Substitutions in a nanobody against a bacterial response regulatory domain

The site on this bacterial response regulatory domain-containing protein posed a mixed chemical problem. Greasy helical side chains lay beside polar loops and charges of both signs, so a binder had to cover hydrophobic surface without stranding polar groups. All structures and binding effects described here were computed, not measured.

Target sequence: MSDIPKVLIADDEQTCIDFVRASLSDMPCEVLEAFDGQQALDVARKHHPQLIILDIQMPERSGFDVFVELKKDEALASVPVIMMTALGERLGLQFDEKEMGEYMGTEPEAYIDKPVDGASLKETVARLLEQAQA

Starting nanobody (117 residues): QVQLQESGGGLVQPGGSLRLSCAASGSLADYNFMGWYRQAPGKQREPVAISFSEVFLKYAEPVKGRFTISRDNAQNKVYLQMNSLKPEDTAVYYCWLLNNDTNEESWGQGTQVTVSS

Computed backbone of the complex, before any changes:
Amino acid sequence: MSDIPKVLIADDEQTCIDFVRASLSDMPCEVLEAFDGQQALDVARKHHPQLIILDIQMPERSGFDVFVELKKDEALASVPVIMMTALGERLGLQFDEKEMGEYMGTEPEAYIDKPVDGASLKETVARLLEQAQA
Amino acid sequence: QVQLQESGGGLVQPGGSLRLSCAASGSLADYNFMGWYRQAPGKQREPVAISFSEVFLKYAEPVKGRFTISRDNAQNKVYLQMNSLKPEDTAVYYCWLLNNDTNEESWGQGTQVTVSS
């Protein structure tokens, strides 16, 4: 029985993790951290977060690979995922939730380009956590 | 550091086809991103096609349905099949790789593609 939702942030950069923590600091949630793609999967399987914020560029496994593995795991497939990355601007491409759905059959709940506005991140997290409640 | 070398550029008539090839000097990992960018005279370099995996491929809208990217990690190569070429496809085409372990980008020196009647 969990009274406080768990939010996992997976990013290999400590400064991004710190930014997410600060952005969510006045919300009643527990922030879990992972610093590479394999660690993200390990933490998610062990702690069963209610929301995952996932960077695409990470050592060992990309966020795309992590997303695929999360959606294959029956225990985690329903957990909302925010894809958050600077990759779109870096590559000169736009990514969106529908494209992930075309490739994998399941869309991430949000796609956020870095640098992210902290208030916008908080609003998205709050909305997704509220929607996950029955 | 990976070195990239493009080949297959040239002059072709509108409606024609070309196949670009990019050879990498080192081993490629399945999770590295590879692709093609292009730069027309007086324009900024723009993405054409990027392979995020053997199955997750993203194309720029103007080339969708006409161009096909593929990769051969065993031979350390990436390819761009360009069909139904148009004059607006005229550009220098650059092979590109992003090493996700090191966060380092590698670029080829470019190969000229000219579509003209």

Numbering is sequential along each chain and follows no antibody scheme. Every substitution was in the binder, and each round was compared with the working design, the best up to that point.

Round 1. The substitutions were F56->Y in CDR2 and N103->D in CDR3. F56 had packed against target F64, M100 and Y103, and N103 had hydrogen-bonded to target Q57 and R90. The variant was predicted to bind better and became the working design. Y56 added target F95 to its contacts, while D103 kept the Q57 bond and formed a salt bridge with R90. Either broader packing or charge pairing could have explained the gain.

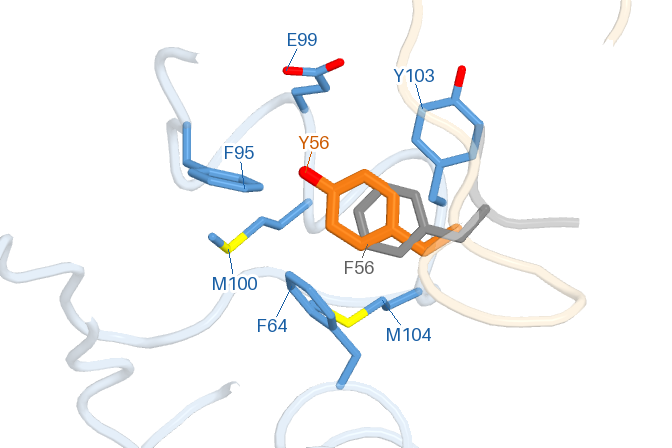
F56->Y near target F64, F95, M100 and Y103, with the old side chain gray, the new one orange and target residues blue. The close-ups each come from a single predicted structure, whose polar contacts are dashed; the discussion ignores those that don't recur across predictions.

Round 2. F33->H in CDR1 came with F52->L in CDR2 and D101->N in CDR3. F33 had touched target I56, S62 and L87, F52 had lain against target F64, L91, L93 and F95, and D101 had sat near the like-charged target E60. Together they weakened predicted binding and were dropped. H33 touched target F64 and L87, L52 kept only F64 and F95, and N101 met P59. Thinner hydrophobic coverage may have outweighed any relief of repulsion.

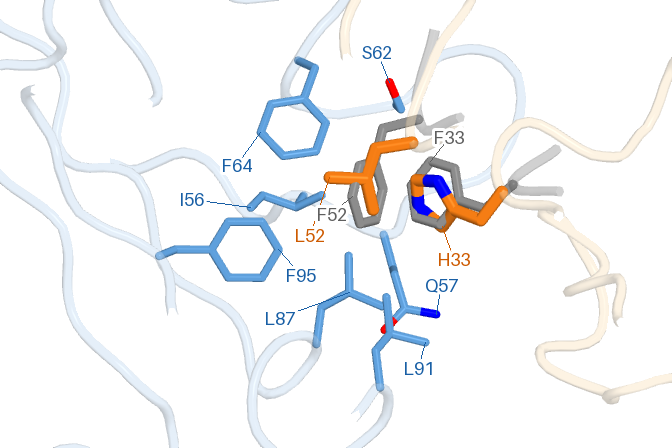
F52->L and F33->H among target I56, F64, L87, L91 and F95.

Round 3. N100->V replaced a CDR3 asparagine that had packed against and hydrogen-bonded to target Q57. The model left the binder holding less tightly, so N100 stayed. Valine still touched Q57 but could not make the bond, and binder F33 lost target S62. The short, branched side chain apparently offered too little in exchange.

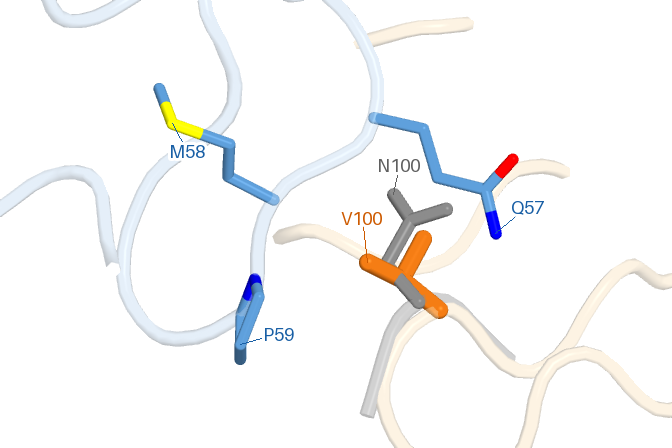
N100->V beside target Q57, M58 and P59.

Round 4. Y31->N changed a CDR1 ring that had rested on target E60 and R61. Predicted affinity increased, and N31 entered the working design. It kept both contacts and added hydrogen bonds to the backbone of target M58 and S62, while binder D101 bonded to the backbone of target E60. A compact amide probably suited the loop's exposed peptide groups better than a ring.

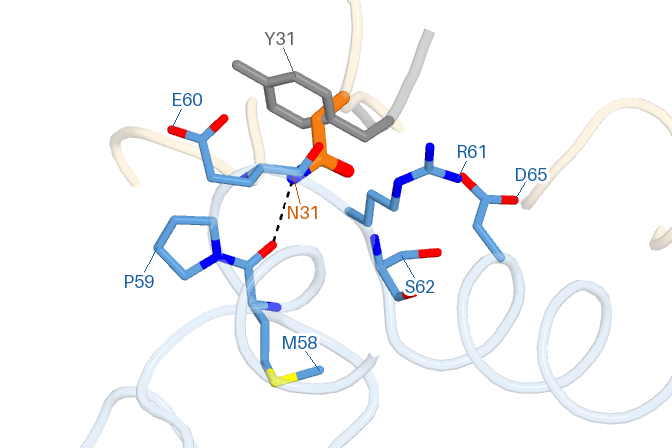
Y31->N at the target loop from M58 to S62.

Round 5. L98->F enlarged a CDR3 side chain that had lain against target R90. The computed verdict was worsened binding, and leucine was retained. F98 touched both target Q57 and R90, but binder D103 lost its hydrogen bonds to them. The ring seemed to crowd a neighboring polar arrangement.

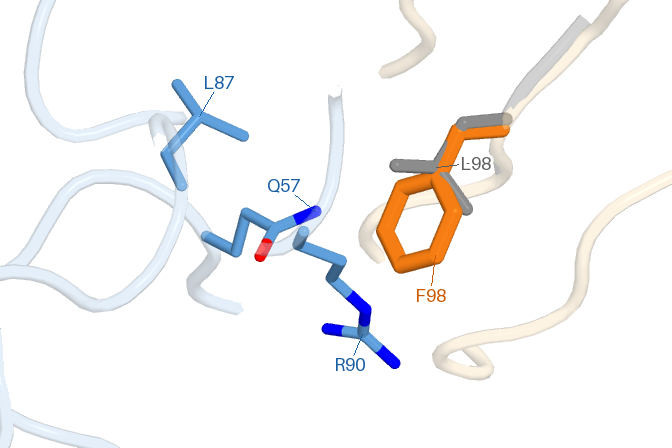
L98->F near target Q57, L87 and R90.

Round 6. F33->N was paired with L57->V in CDR2. F33 had covered target I56, S62, F64 and L87, and the backbone of L57 had hydrogen-bonded to target Y103. With these introduced, binding was expected to weaken, and neither was kept. V57 packed against Y103 without the bond, and N33 made no lasting contact. Uncovering the hydrophobic patch was a plausible cause, though the pair was not separated.

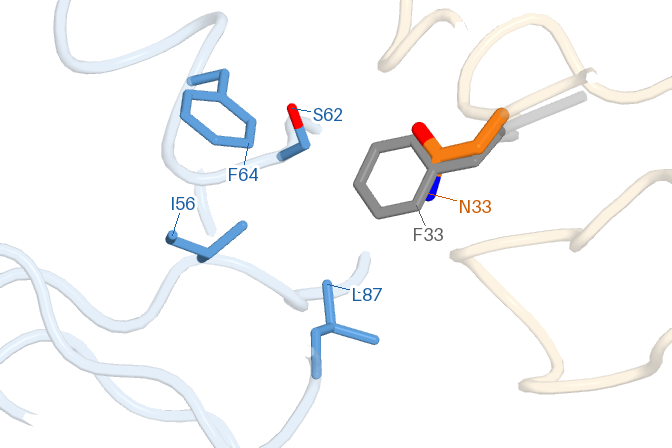
F33->N facing target I56, S62, F64 and L87.

Round 7. The substitutions were F33->I, Y59->G in CDR2 and D103->Y. F33 had covered that same patch, Y59 had only grazed target Y103, and D103 had bonded to target Q57 and R90. The variant was predicted to bind far worse and was discarded. No reliable bound arrangement emerged, so the contacts could not explain the loss. Ring packing, backbone stiffness and a charge pair had all been put at risk.

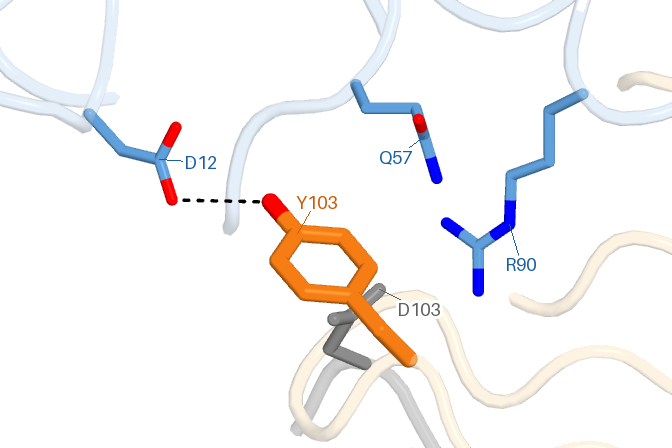
D103->Y near target D12, Q57 and R90.

Round 8. D103->N restored the starting residue in place of an aspartate that had hydrogen-bonded to target Q57 and salt-bridged to R90. This left predicted binding about as it was, and D103 stayed. Asparagine hydrogen-bonded to both partners, apparently compensating for the salt bridge. That pointed to Y56 as the likelier source of the round 1 gain, although the background had since changed.

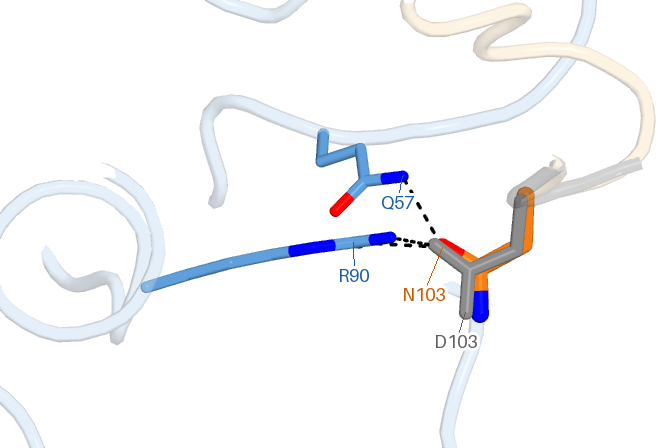
D103->N beside target Q57 and R90.

Round 9. K58->N in CDR2 came with L98->Y. K58 had lain along target L93 and F95, bonded to the Q94 backbone and formed a salt bridge with E99, while L98 had touched target R90. The pair probably left the binder holding far less tightly and was dropped. N58 kept only L93. Y98 hydrogen-bonded to target Q57 and R90, but binder D103 lost its Q57 bond and salt bridge and lay near the like-charged target D12. Both lysine's lost reach and renewed crowding at 98 may have contributed.

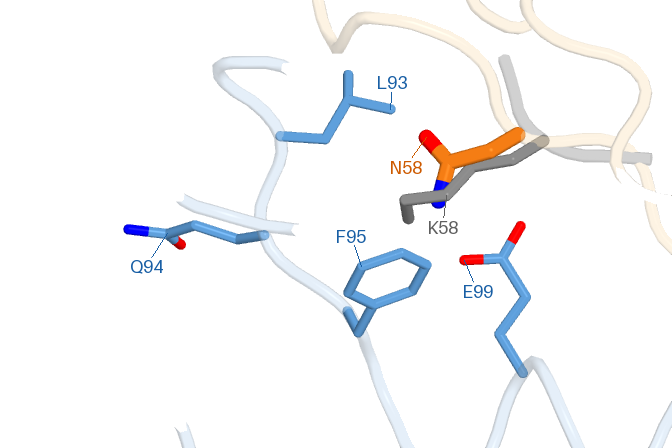
K58->N near target L93, Q94, F95 and E99.

Round 10. F52->L was tried alone, removing a ring that had contacted target F64, L87, L91, L93 and F95. Computed affinity increased, and L52 joined the working design. Leucine touched only F64 and F95, so its own contacts did not explain the gain. Binder Y56 gained a hydrogen bond to target E99 and binder K58 packed against that glutamate, suggesting that CDR2 had settled differently. The round 2 loss now seemed more likely to have involved H33 or N101.

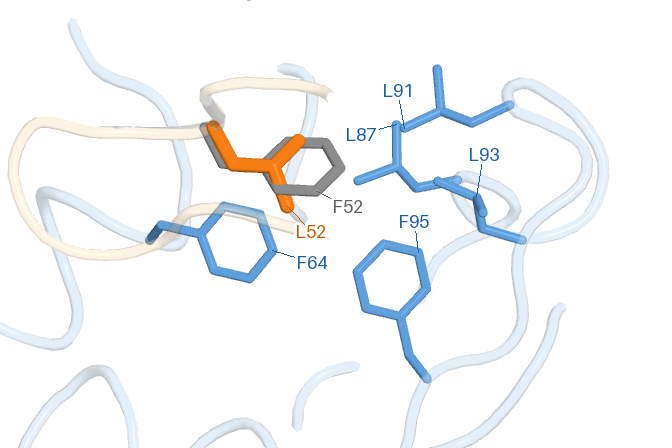
F52->L among target F64, L87, L91, L93 and F95.

Round 11. The substitutions were N31->L, S53->D in CDR2 and D103->K. N31 had bonded to the backbone of target M58 and S62, S53 had brushed target D65, and D103 had engaged target Q57 and R90. The modelled verdict was much worsened binding, and all were discarded. L31 scarcely reached S62, D53 bonded to target Y103, and K103 formed salt bridges with target D12 and E13. Binder F33 lost target I56, S62 and F64, suggesting a shifted pose for which the new charge pairs did not compensate.

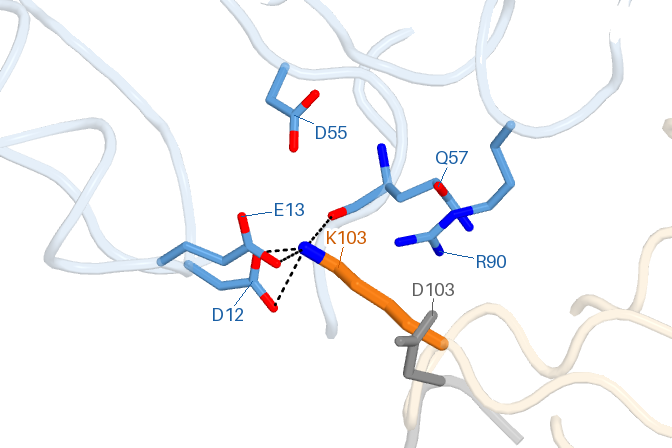
D103->K near target D12, E13, Q57 and R90.

Round 12. L57->V was combined with W96->Y and N100->L in CDR3. L57 had made a backbone bond to target Y103, W96 had packed against target L91, and N100 by now only skimmed target Q57, M58, P59 and S62. With these introduced, binding was expected to improve, and all were carried forward. V57 kept the bond and also packed against Y103, Y96 retained L91, and L100 settled against Q57 and S62. Closer packing may have helped, but no substitution was isolated. Unlike in round 3, N100 had no hydrogen bond to lose.

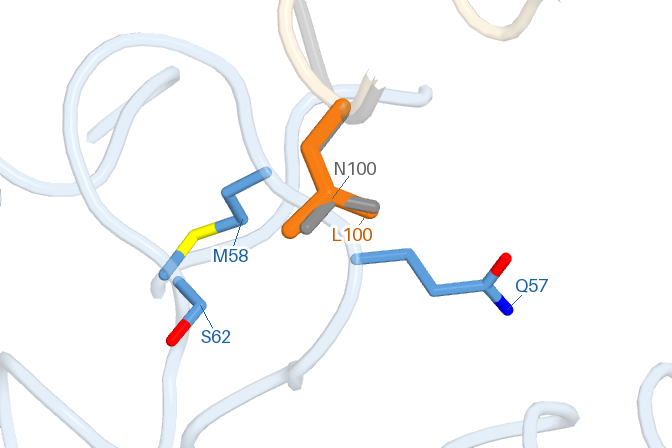
N100->L beside target Q57, M58 and S62.

Round 13. E105->D shortened a CDR3 acid that had both packed against target R90 and formed a salt bridge with it. The variant was predicted to bind about as well, and E105 stayed. D105 kept the salt bridge without the packing, suggesting that the extra length mattered little.

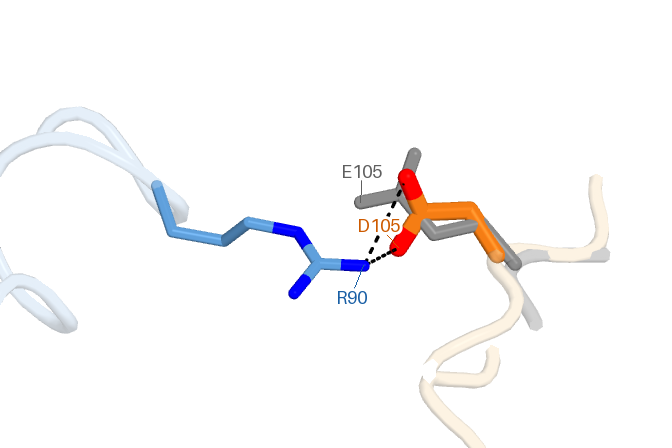
E105->D beside target R90.

Round 14. N31->D came with F33->L and L100->F. N31 had bonded to the target loop backbone, F33 had covered target I56, S62, F64 and L87, and L100 had touched target Q57 and S62. The set greatly weakened predicted binding and was dropped. D31 hardly touched target E60, L33 met only target L91, and F100 extended to target L87. Aspartate cannot donate hydrogen bonds as an amide does and may have been repelled by E60, while the lost ring at 33 offered another explanation.

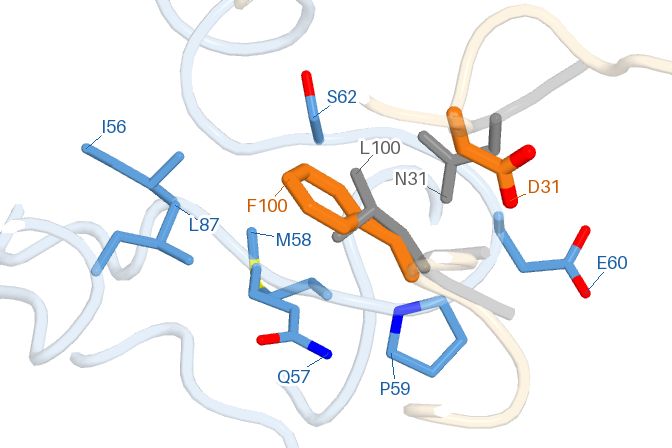
L100->F and N31->D near target Q57, E60, S62 and L87.

Round 15. The substitutions were Y56->N, K58->N and L98->T. Y56 had packed against target F64, F95, M100 and Y103 and bonded to E99, K58 had spanned target L93 to F95 and paired with E99, and L98 had touched target R90. By prediction, the binder held far less tightly, and the working design stood. No dependable complex was obtained, so the cause remained uncertain, though small polar residues would be expected to cover less hydrophobic surface.

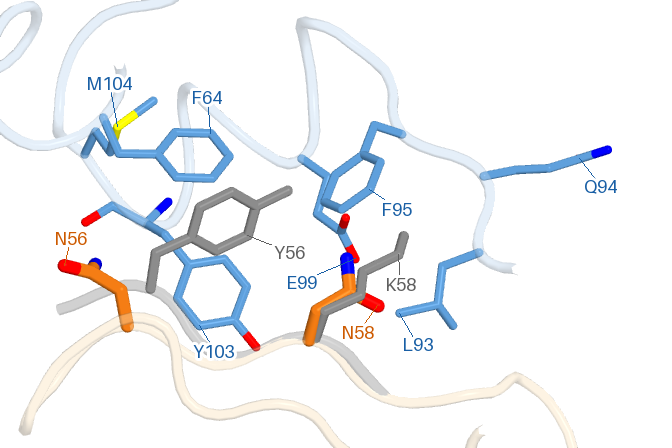
K58->N and Y56->N laid onto the earlier design's pose, near target F64, F95, E99 and Y103.

The best design was that of round 12, carrying Y31->N, F52->L, F56->Y, L57->V, W96->Y, N100->L and N103->D. It was predicted to bind far better than the start, with a confidently modelled interface.

Final nanobody: QVQLQESGGGLVQPGGSLRLSCAASGSLADNNFMGWYRQAPGKQREPVAISLSEVYVKYAEPVKGRFTISRDNAQNKVYLQMNSLKPEDTAVYYCYLLNLDTDEESWGQGTQVTVSS

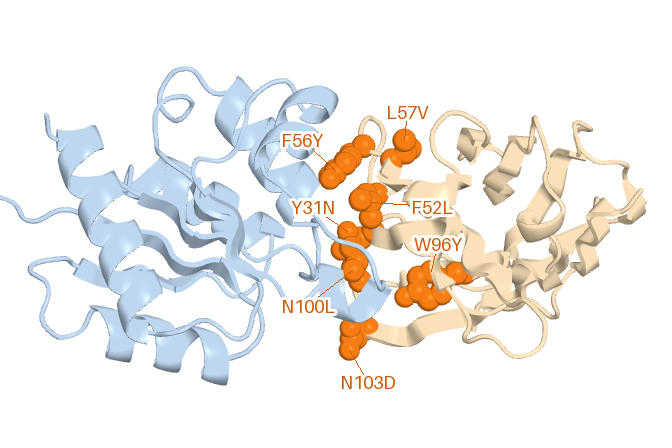
The final complex, with the target pale blue, the binder pale orange and side chains that differ from the start as orange spheres.

The predictions favored hydrophobic coverage of the target's F64, L87, L91 and F95 surface by binder F33, I50, L52, Y56 and Y96, with leucine preferred to phenylalanine at 52. Around it, they favored an amide at binder 31 for the target loop backbone and a long cation at 58 to reach target E99. Binder V57 and L100 suited target Y103 and Q57, though they were adopted only as part of a group. Near target R90, the predictions favored leucine at binder 98, aspartate or asparagine at 103, and either acid at 105.

They argued against an aromatic ring at binder 98 and valine at 100. Every variant that replaced binder F33, N31 or K58, or put tyrosine or lysine at 103, also fared worse in prediction, although each carried other substitutions. New contacts tended not to pay when they came at the expense of neighboring ones.